Client: The target is the MutS_I domain-containing protein from Desulfonema magnum, and the binder is a nanobody. Residues are numbered sequentially along each chain.
Target sequence: MLLTVPPFPVKLVTRYNELKQEAPDCVLLMQVGAFMQVMNDDARAVSEITGLKLQMFGDADDPVVLGGFPKSGMDKYVGRLVRAGRSVAIAPPG
Starting nanobody: QVQLQESGGGLVQAGGSLRLSCAASGSISSFAPMGWYRQAPGKQREFVAISWFRQTQYAGSVKGRFTISRDNAKNTVYLQMNSLEPEDTAVYYCNVGDGDDDYWGQGTQVTVSA

Folding the sequences together gives this model.
């Protein structure tokens, strides 16, 4: 039995991937309300650099890797990423 | 459209406890971040706690003292606040993010007296 994905996360994952194609060399932070989300390889990179805890969802063989933090923490996370040599792109709600 | 209603605020002595509730009028996805923010007079609103899918996060100043929990069947999020300090005095706001929409409650006053 495959795990079903609620419509909301499918739309967000699709949007994230579309935006990532426009900024492939940047860590992409996508805003959802008062919360910043990061996915997949970017989520893993943020976790490695900052200690951000991740969660996984979807197919066990090919999960979506999710990370996130409150928008109020933006300066902390972006600062750490930039000091580690990463470029950051920020996508507003959309 | 979602409306949020906080309750459970009040006056309490330092060291006491309060439990805040925030009920949403509509159905909220379990993937929607639901959380608590607070604002003391003359200060910027600050993050307190969030429940997002299978994860919770806390501001450092409240970690170990506050516990967020979520009842998706009731579209409600709770904040158990223990070992309250005067510095916790603030209006506490419930927040839900849902796609492009960002919903906030009216707030509930928490006052912690020495």
């Amino acid at each position: 039995m495959l795990l079903t994905v609620p419509p909301f996360p499918v739309k967000l994952v699709t949007r994230y991937n579309e935006l990532k194609q426009e900024a492939p060399d940047c860590v992409l932070l996508m805003q959802v309300g008062a919360f910043m989300q990061v996915m997949n390889d970017d989520a893993r990179a943020v976790s490695e650099i900052t200690g951000l805890k991740l969660q996984m969802f979807g197919d066990a063989d090919d999960p979506v890797v999710l990370g996130g933090f409150p928008k109020s923490g933006m300066d902390k996370y972006v600062g750490r990423l930039v000091r580690a040599g990463r470029s950051v792109a920020i996508a507003p709600p959309g | 459209q979602v409306q949020l209603q906080e309750s459970g605020g009040g006056l309490v002595q330092a060291g006491g406890s309060l439990r805040l509730s925030c009920a949403a009028s509509g159905s909220i996805s379990s993937f929607a971040p639901m959380g608590w923010y607070r604002q003391a007079p003359g200060k910027q609103r600050e993050f307190v706690a969030i429940s997002w899918f299978r994860q919770t996060q806390y501001a450092g100043s409240v970690k170990g003292r506050f516990t967020i929990s979520r009842d998706n069947a009731k579209n409600t999020v709770y904040l158990q606040m223990n070992s309250l300090e005067p510095e916790d005095t603030a209006v506490y706001y419930c927040n839900v993010g849902d796609g492009d929409d960002d919903y906030w409650g009216q707030g509930t006053q928490v006052t912690v007296s020495a």
Everything said here about structure and binding is computed; no laboratory measurement stands behind it. Round one is S30P, in CDR1. How does it fare?

Consultant: It ranks lower than the starting design, so the start remains the working design. S30 has no lasting contact with the target, and neither does P30. The differences appear nearby: binder F31 no longer touches the target's F57, while binder F53 picks up the target's F8 and L66. Proline is more rigid than serine, so a small shift in the loop is a possible cause, but the contacts alone don't explain the drop.

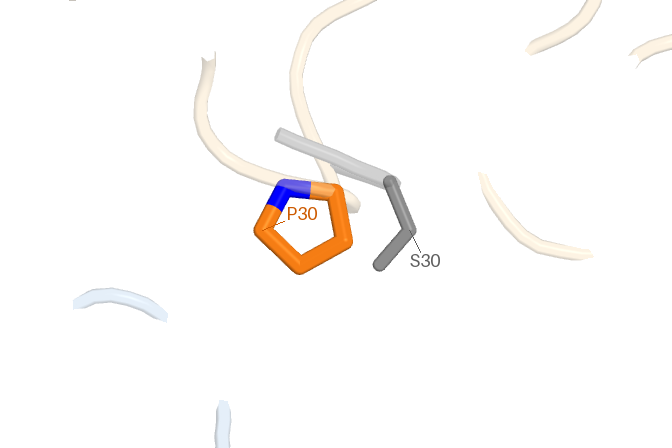
Close-up of S30P, with the old side chain in gray and the new one in orange; target residues are blue in these views, but none is close enough to be drawn here. Here and below, any dashes link polar atoms that lie close in one sampled model; some don't hold up in repeat predictions, and the text doesn't count them.

Client: Round two changes four residues at once: I28L/F31Y in CDR1 and W52L/F53G in CDR2. What happens?

Consultant: Computed binding goes down sharply, and the working design is unchanged. Before the change, F31 lies against the target's P6, F8, P9 and F57. W52 covers F35, Q37, L66, G67 and G68 and makes a backbone H-bond to the target's Q55, while F53 sits on Q55 and F57. I28 has no lasting contact. The model cannot place the variant reliably, so its new contacts can't be read. The likeliest reason is the loss of large nonpolar surface in CDR2, though four mutations together can't be told apart.

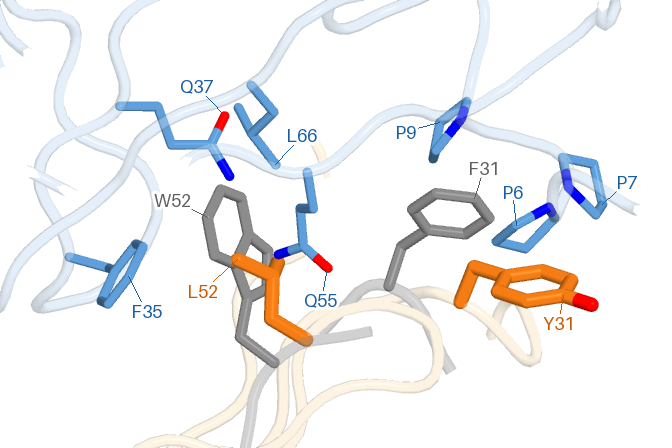
Close-up of W52L and F31Y with target residues P6, P7, P9, F35, Q37, Q55 and L66.

Client: Round three is a single mutation in CDR2, F53L. Does the smaller side chain matter?

Consultant: Hardly at all: the modelled interaction is about as strong as before, and the working design keeps F53. Phenylalanine and leucine both rest on the target's Q55 and F57, and the neighbouring R54 gains a contact with F57. Both side chains are nonpolar and fairly large, which probably explains why the swap is tolerated.

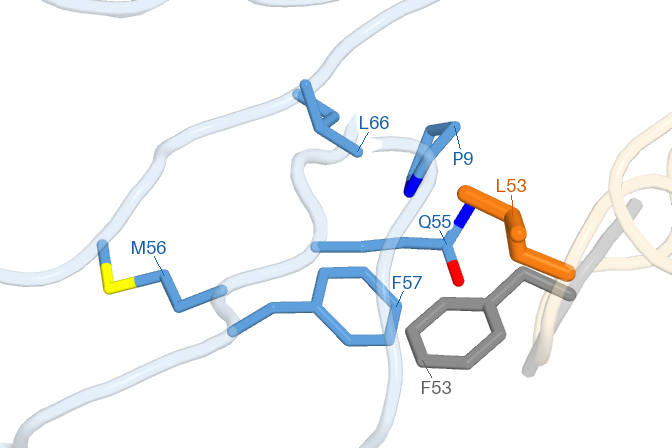
Close-up of F53L with target residues P9, Q55, M56, F57 and L66.

Client: Round four moves to CDR3 with G99L. What does a side chain do there?

Consultant: The variant is more likely to bind, by the model, and becomes the working design. G99 only grazes the target's V32 and G33. L99 reaches the target's helix and lies against K11, L12 and R15, and also meets M30. In CDR1, S29 and A32 now touch the target's F8, while D100 loses its packing against G94. Glycine has no side chain to offer, so the gain plausibly comes from the new nonpolar surface.

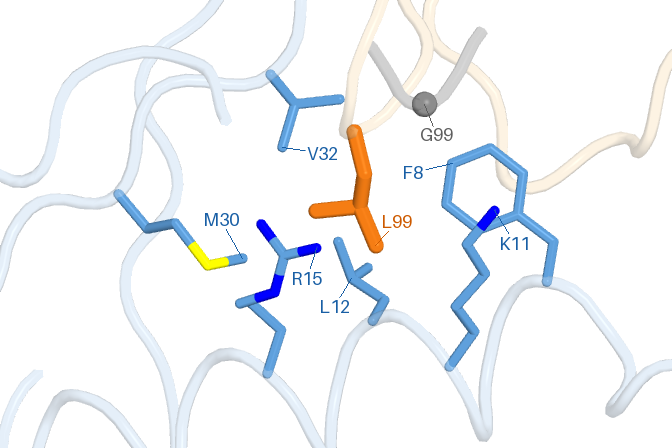
Close-up of G99L with target residues F8, K11, L12, R15, M30 and V32.

Client: Round five makes W52L on its own, in CDR2 of the new working design. What is the effect?

Consultant: It is expected to be a much weaker binder, so W52 stays. L52 keeps the backbone H-bond to the target's Q55 and still touches G68, but the contacts with F35, Q37, L66 and G67 are gone. Binder Q55 also loses its side-chain H-bond to the backbone of the target's K53. Small gains by F31, F53 and R54 don't make up for this. Leucine is smaller than tryptophan and not aromatic, so it probably can't cover the same surface. This mutation alone is enough for a large predicted loss, which sheds light on round two without clearing its other three changes.

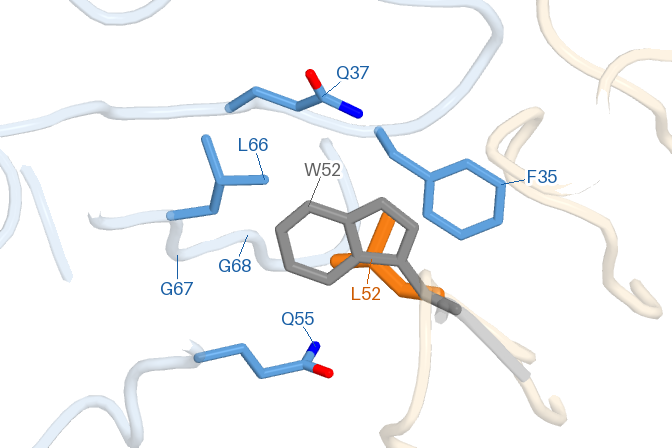
Close-up of W52L with target residues F35, Q37, Q55, L66, G67 and G68.

Client: Round six is F31S, in CDR1. How does a small polar residue do there?

Consultant: Worse: the modelled interaction gets weaker, and F31 is kept. In the working design F31 lies against the target's P9 and F57. S31 has only marginal contact with P9 and L12. S29 and A32 both lose the target's F8, and F53 trades Q55 for L66. Serine is small and polar, so it likely makes a poor match for this nonpolar patch.

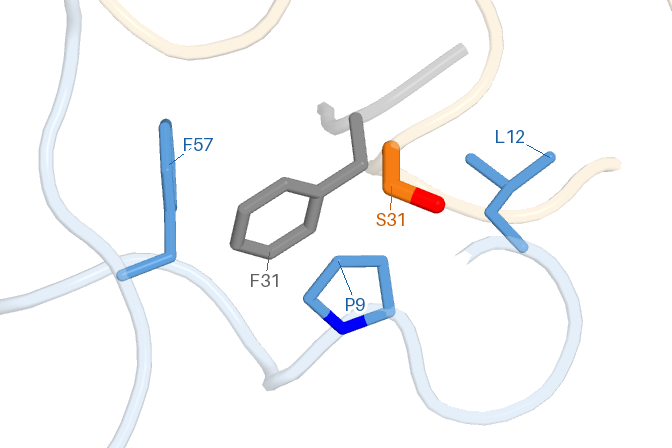
Close-up of F31S with target residues P9, L12 and F57.

Client: Round seven enlarges the next CDR1 residue, A32L. Does the extra size change anything?

Consultant: There is no real change in predicted binding, and the working design keeps A32. The alanine touches the target's F8, whereas the leucine touches L12 instead. One nonpolar contact replaces another, which may be why the two come out level.

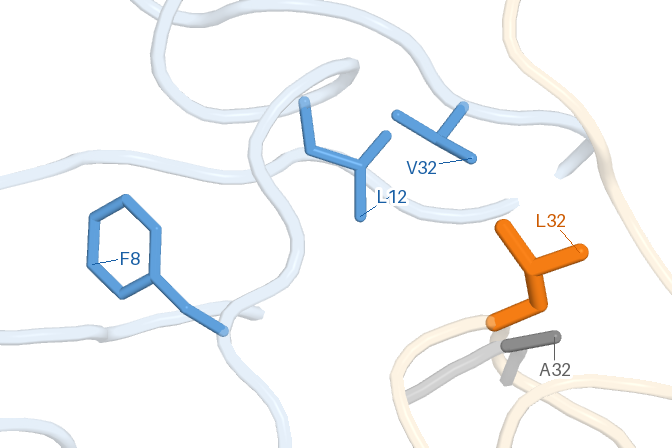
Close-up of A32L with target residues F8, L12 and V32.

Client: Round eight pairs two CDR1 mutations, F31V/P33N. Where does that land?

Consultant: It ranks higher, and the pair is carried forward. F31 gives up the target's P9 and F57, while V31 settles against K11 and L12. P33 rests on V32 and F35; N33 keeps F35 and adds a side-chain H-bond to the backbone of V32. W52 and F53 both gain L12, and F53 also gains P9. On the other side, S29 and A32 lose F8, and W52 loses G68. Asparagine can form a side-chain H-bond and proline cannot, so that bond is a plausible contributor, but the two mutations were never separated.

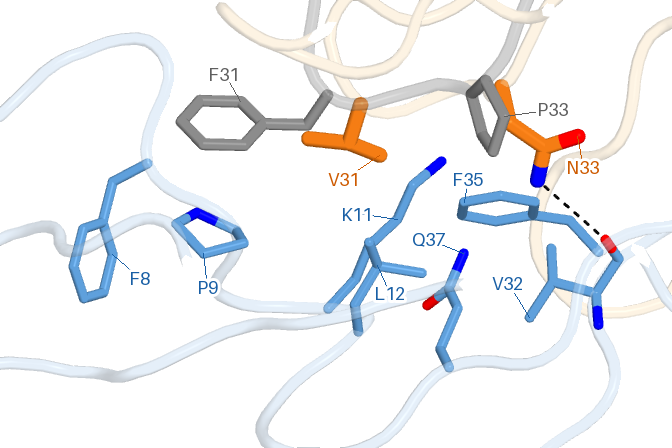
Close-up of F31V and P33N with target residues F8, P9, K11, L12, V32, F35 and Q37.

Client: Round nine combines I50K/F53W in CDR2 with D100N/D102T in CDR3. What comes of it?

Consultant: By the model it is far less likely to bind, and the working design stands. There, I50 lies on the target's F35, and F53 on P9, L12, F57 and L66. D100 forms a salt bridge with R15 and a side-chain H-bond to the backbone of G94, and D102 rests on G33. The variant has no dependable modelled placement, so nothing can be said about its contacts. Asparagine carries no charge and can't keep the salt bridge with R15, which may be part of the cost, but the blame can't be divided among the four.

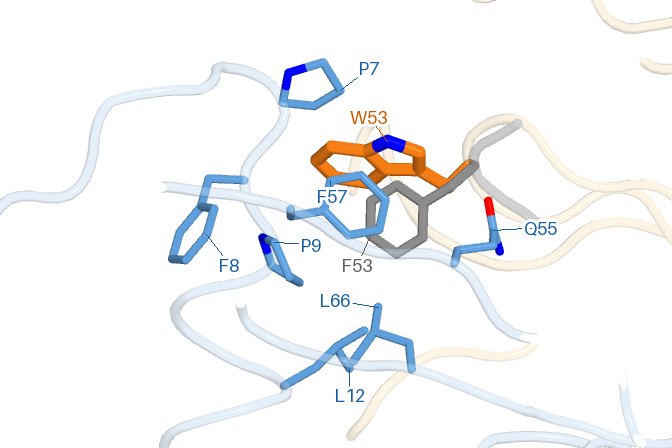
Close-up of F53W, laid onto the earlier design's pose, with target residues P7, F8, P9, L12, Q55, F57 and L66.

Client: Round ten is S30G in CDR1, F53Y in CDR2 and D98H/D102G in CDR3. How does that set rank?

Consultant: Much lower, so none of it is kept. In the working design S30 touches the target's P7, F53 holds the nonpolar contacts just described, D98 forms a salt bridge with K11, and D102 rests on G33. Again the variant can't be placed with any confidence. Histidine lacks aspartate's negative charge, so losing the salt bridge to K11 is a reasonable suspect, though not an isolated one.

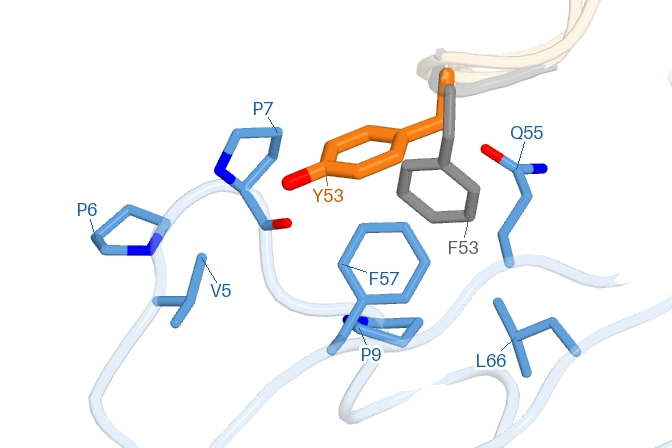
Close-up of F53Y, laid onto the earlier design's pose, with target residues V5, P6, P7, P9, Q55, F57 and L66.

Client: Round eleven takes V31A in CDR1, I50H in CDR2 and D100T/D102R in CDR3. What does the model say?

Consultant: Computed binding falls steeply, and the working design is retained. The nanobody also sits differently on the target. V31 leaves K11 and L12, and A31 makes a backbone H-bond to the target's Q55. I50 leaves F35, while H50 lies against P6, P7 and F57 with a side-chain H-bond to the backbone of P7. R102 moves from G33 to P6. T100 has no lasting contact, so the salt bridge with R15 and the H-bond to G94 are both gone. Threonine is uncharged, which probably contributes, but four mutations and a new pose prevent a firm assignment.

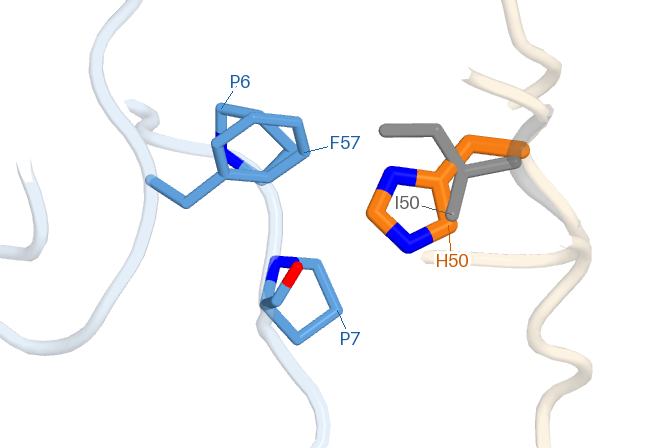
Close-up of I50H, with the old binder laid onto the new pose, and target residues P6, P7 and F57.

Client: Round twelve is T56N, in CDR2. Is that position sensitive?

Consultant: Not to this change: predicted binding is about level, and T56 stays. Neither residue has a lasting contact with the target, which fits the flat result. The only difference is that V31 also touches the target's P9.

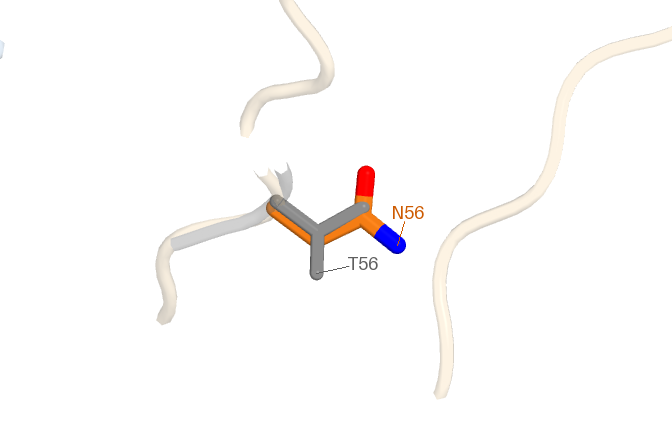
Close-up of T56N, with no target residue close enough to be drawn.

Client: Round thirteen is S30P/M34V in CDR1, F53L in CDR2 and D101E in CDR3. S30P and F53L return in a changed background. What now?

Consultant: The four together are expected to make a stronger binder, and they become part of the working design. P30 touches the target's P7, just as S30 did. L53 gives up L12 and L66 but keeps P9 and F57 and adds P6 and Q55. V31 gains P9. M34 and V34 both lack lasting contact, and residue 101 only skims G33 before and after. One contact is lost, the backbone H-bond between binder Q55 and the target's Q55. The contacts don't show which mutation helps. S30P ranked lower alone in round one, so its effect may depend on its surroundings.

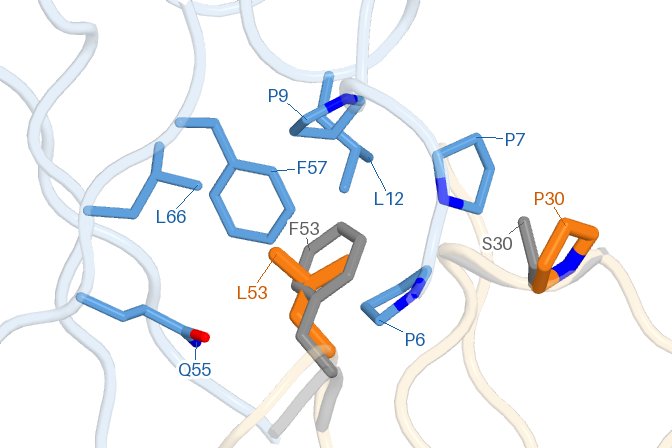
Close-up of F53L and S30P with target residues P6, P7, P9, L12, Q55, F57 and L66.

Client: Round fourteen is S29V in CDR1, L53A in CDR2 and N95G/G97R in CDR3. Does it hold up?

Consultant: No, the modelled interaction gets far weaker, and the working design is unchanged. L53 is the main contact among the four, resting on the target's P6, P9, Q55 and F57. S29, N95 and G97 only skim K11, A34, and V32 with G33, respectively. The variant's placement is too uncertain to read. Alanine is much smaller than leucine and probably leaves part of that surface uncovered, but the other three changes may matter too.

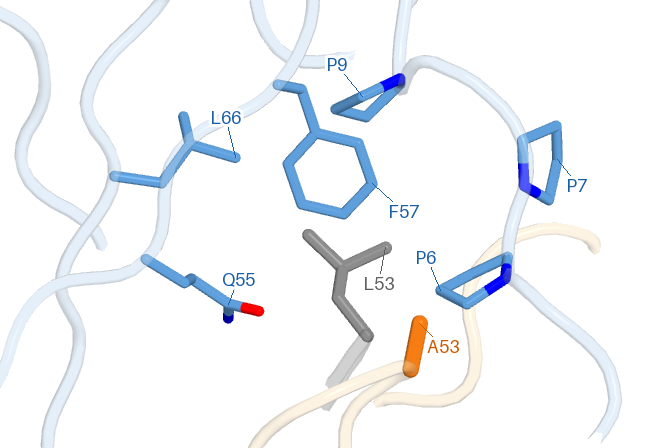
Close-up of L53A, laid onto the earlier design's pose, with target residues P6, P7, P9, Q55, F57 and L66.

Client: Round fifteen changes two CDR2 residues, W52I/R54G. What is the result?

Consultant: A much weaker binder, by the model, so both originals stay. W52 spans the target's L12, F35, Q37, L66 and G67 and makes a backbone H-bond to Q55; I52 retains only F35. R54 lies on P6 and F57, with a backbone H-bond to Q55 and a side-chain H-bond to the backbone of M56, and G54 keeps none of this. Further away, Y37 loses its side-chain H-bond to the backbone of A34. Isoleucine is smaller than tryptophan and not aromatic, so the loss at 52 agrees with round five, while the share due to R54G stays unknown.

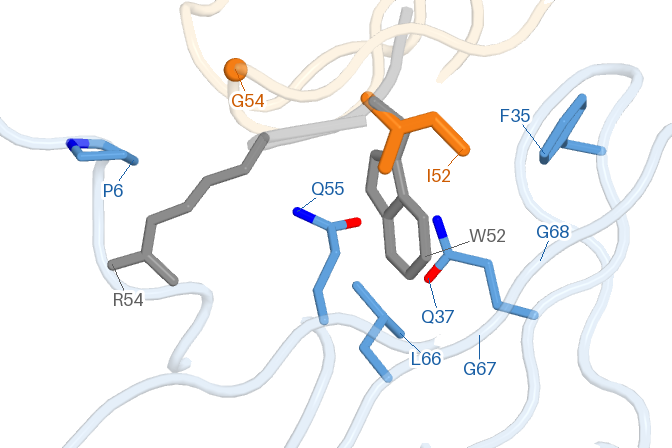
Close-up of W52I and R54G with target residues P6, F35, Q37, Q55, L66, G67 and G68.

Client: Round sixteen is R54V in CDR2 with D98E/L99R/D100E in CDR3. Where does it rank?

Consultant: Far lower, and the working design stays as it is. V54 keeps the backbone H-bond to the target's Q55 and still touches F57, but loses P6 and the H-bond to M56. E98 no longer forms the salt bridge with K11, and E100 keeps only its packing on G94, without the salt bridge to R15. L99 rests on K11, L12 and R15, whereas R99 makes only slight contact with K11, Q31 and V32. Arginine's positive charge is probably unwelcome beside K11 and R15, though the four changes can't be separated.

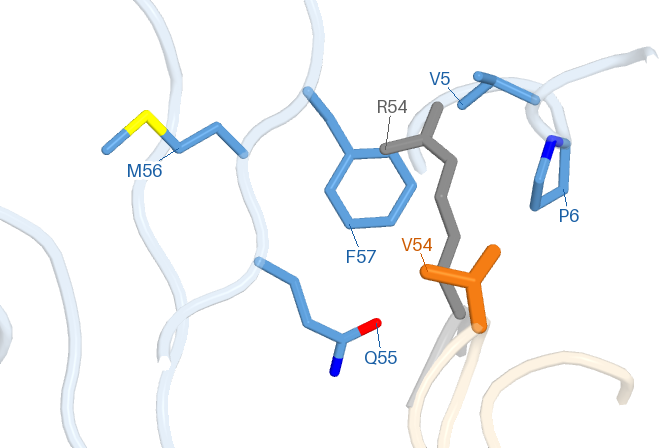
Close-up of R54V with target residues V5, P6, Q55, M56 and F57.

Client: Which design is the best overall, then?

Consultant: The one from round thirteen. It carries S30P, F31V, P33N, M34V, F53L, G99L and D101E, and is predicted to be a far stronger binder than the start.
Best design: QVQLQESGGGLVQAGGSLRLSCAASGSISPVANVGWYRQAPGKQREFVAISWLRQTQYAGSVKGRFTISRDNAKNTVYLQMNSLEPEDTAVYYCNVGDLDEDYWGQGTQVTVSA

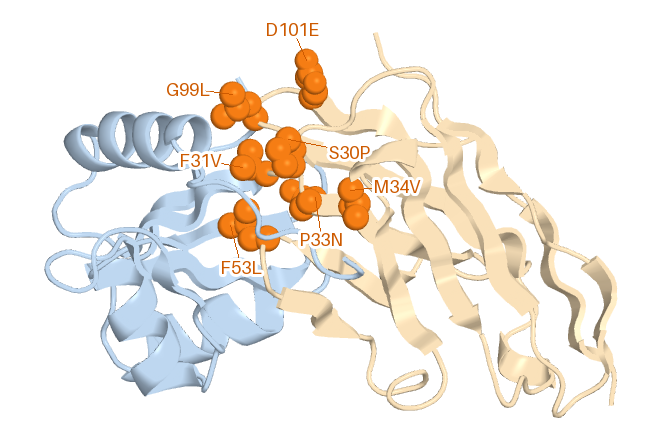
The whole final complex, with the target in pale blue, the binder in pale orange, and the side chains that differ from the start as orange spheres.

Client: What does this target want from a binder?

Consultant: The predictions favor broad nonpolar cover over the target's prolines, F35, F57 and L66, with negative charge facing K11 and R15. Position 52 is the clearest case: keep tryptophan, since leucine alone costs a great deal and isoleucine fares badly alongside R54G. At 99, leucine beats glycine on its own, and arginine appears only in a failing set.

Position 53 suits a mid-sized or large nonpolar residue. Phenylalanine and leucine are close to interchangeable, while glycine, alanine, tyrosine and tryptophan occur only in sets that fall sharply. At 31, a nonpolar side chain is preferred to serine; valine does well together with N33, whose H-bond to V32 is worth keeping.

Aspartates at 98 and 100 are best left alone. Uncharged replacements, and even glutamate, lose the salt bridges wherever the new contacts can be read, though always in company with other changes. With the same caution, keep I50, R54 and D102. Positions 32 and 56 tolerate the single changes tried, and proline at 30 seems to depend on its background. Above all, avoid shrinking W52, placing positive charge near K11 and R15, or changing several contact residues at once.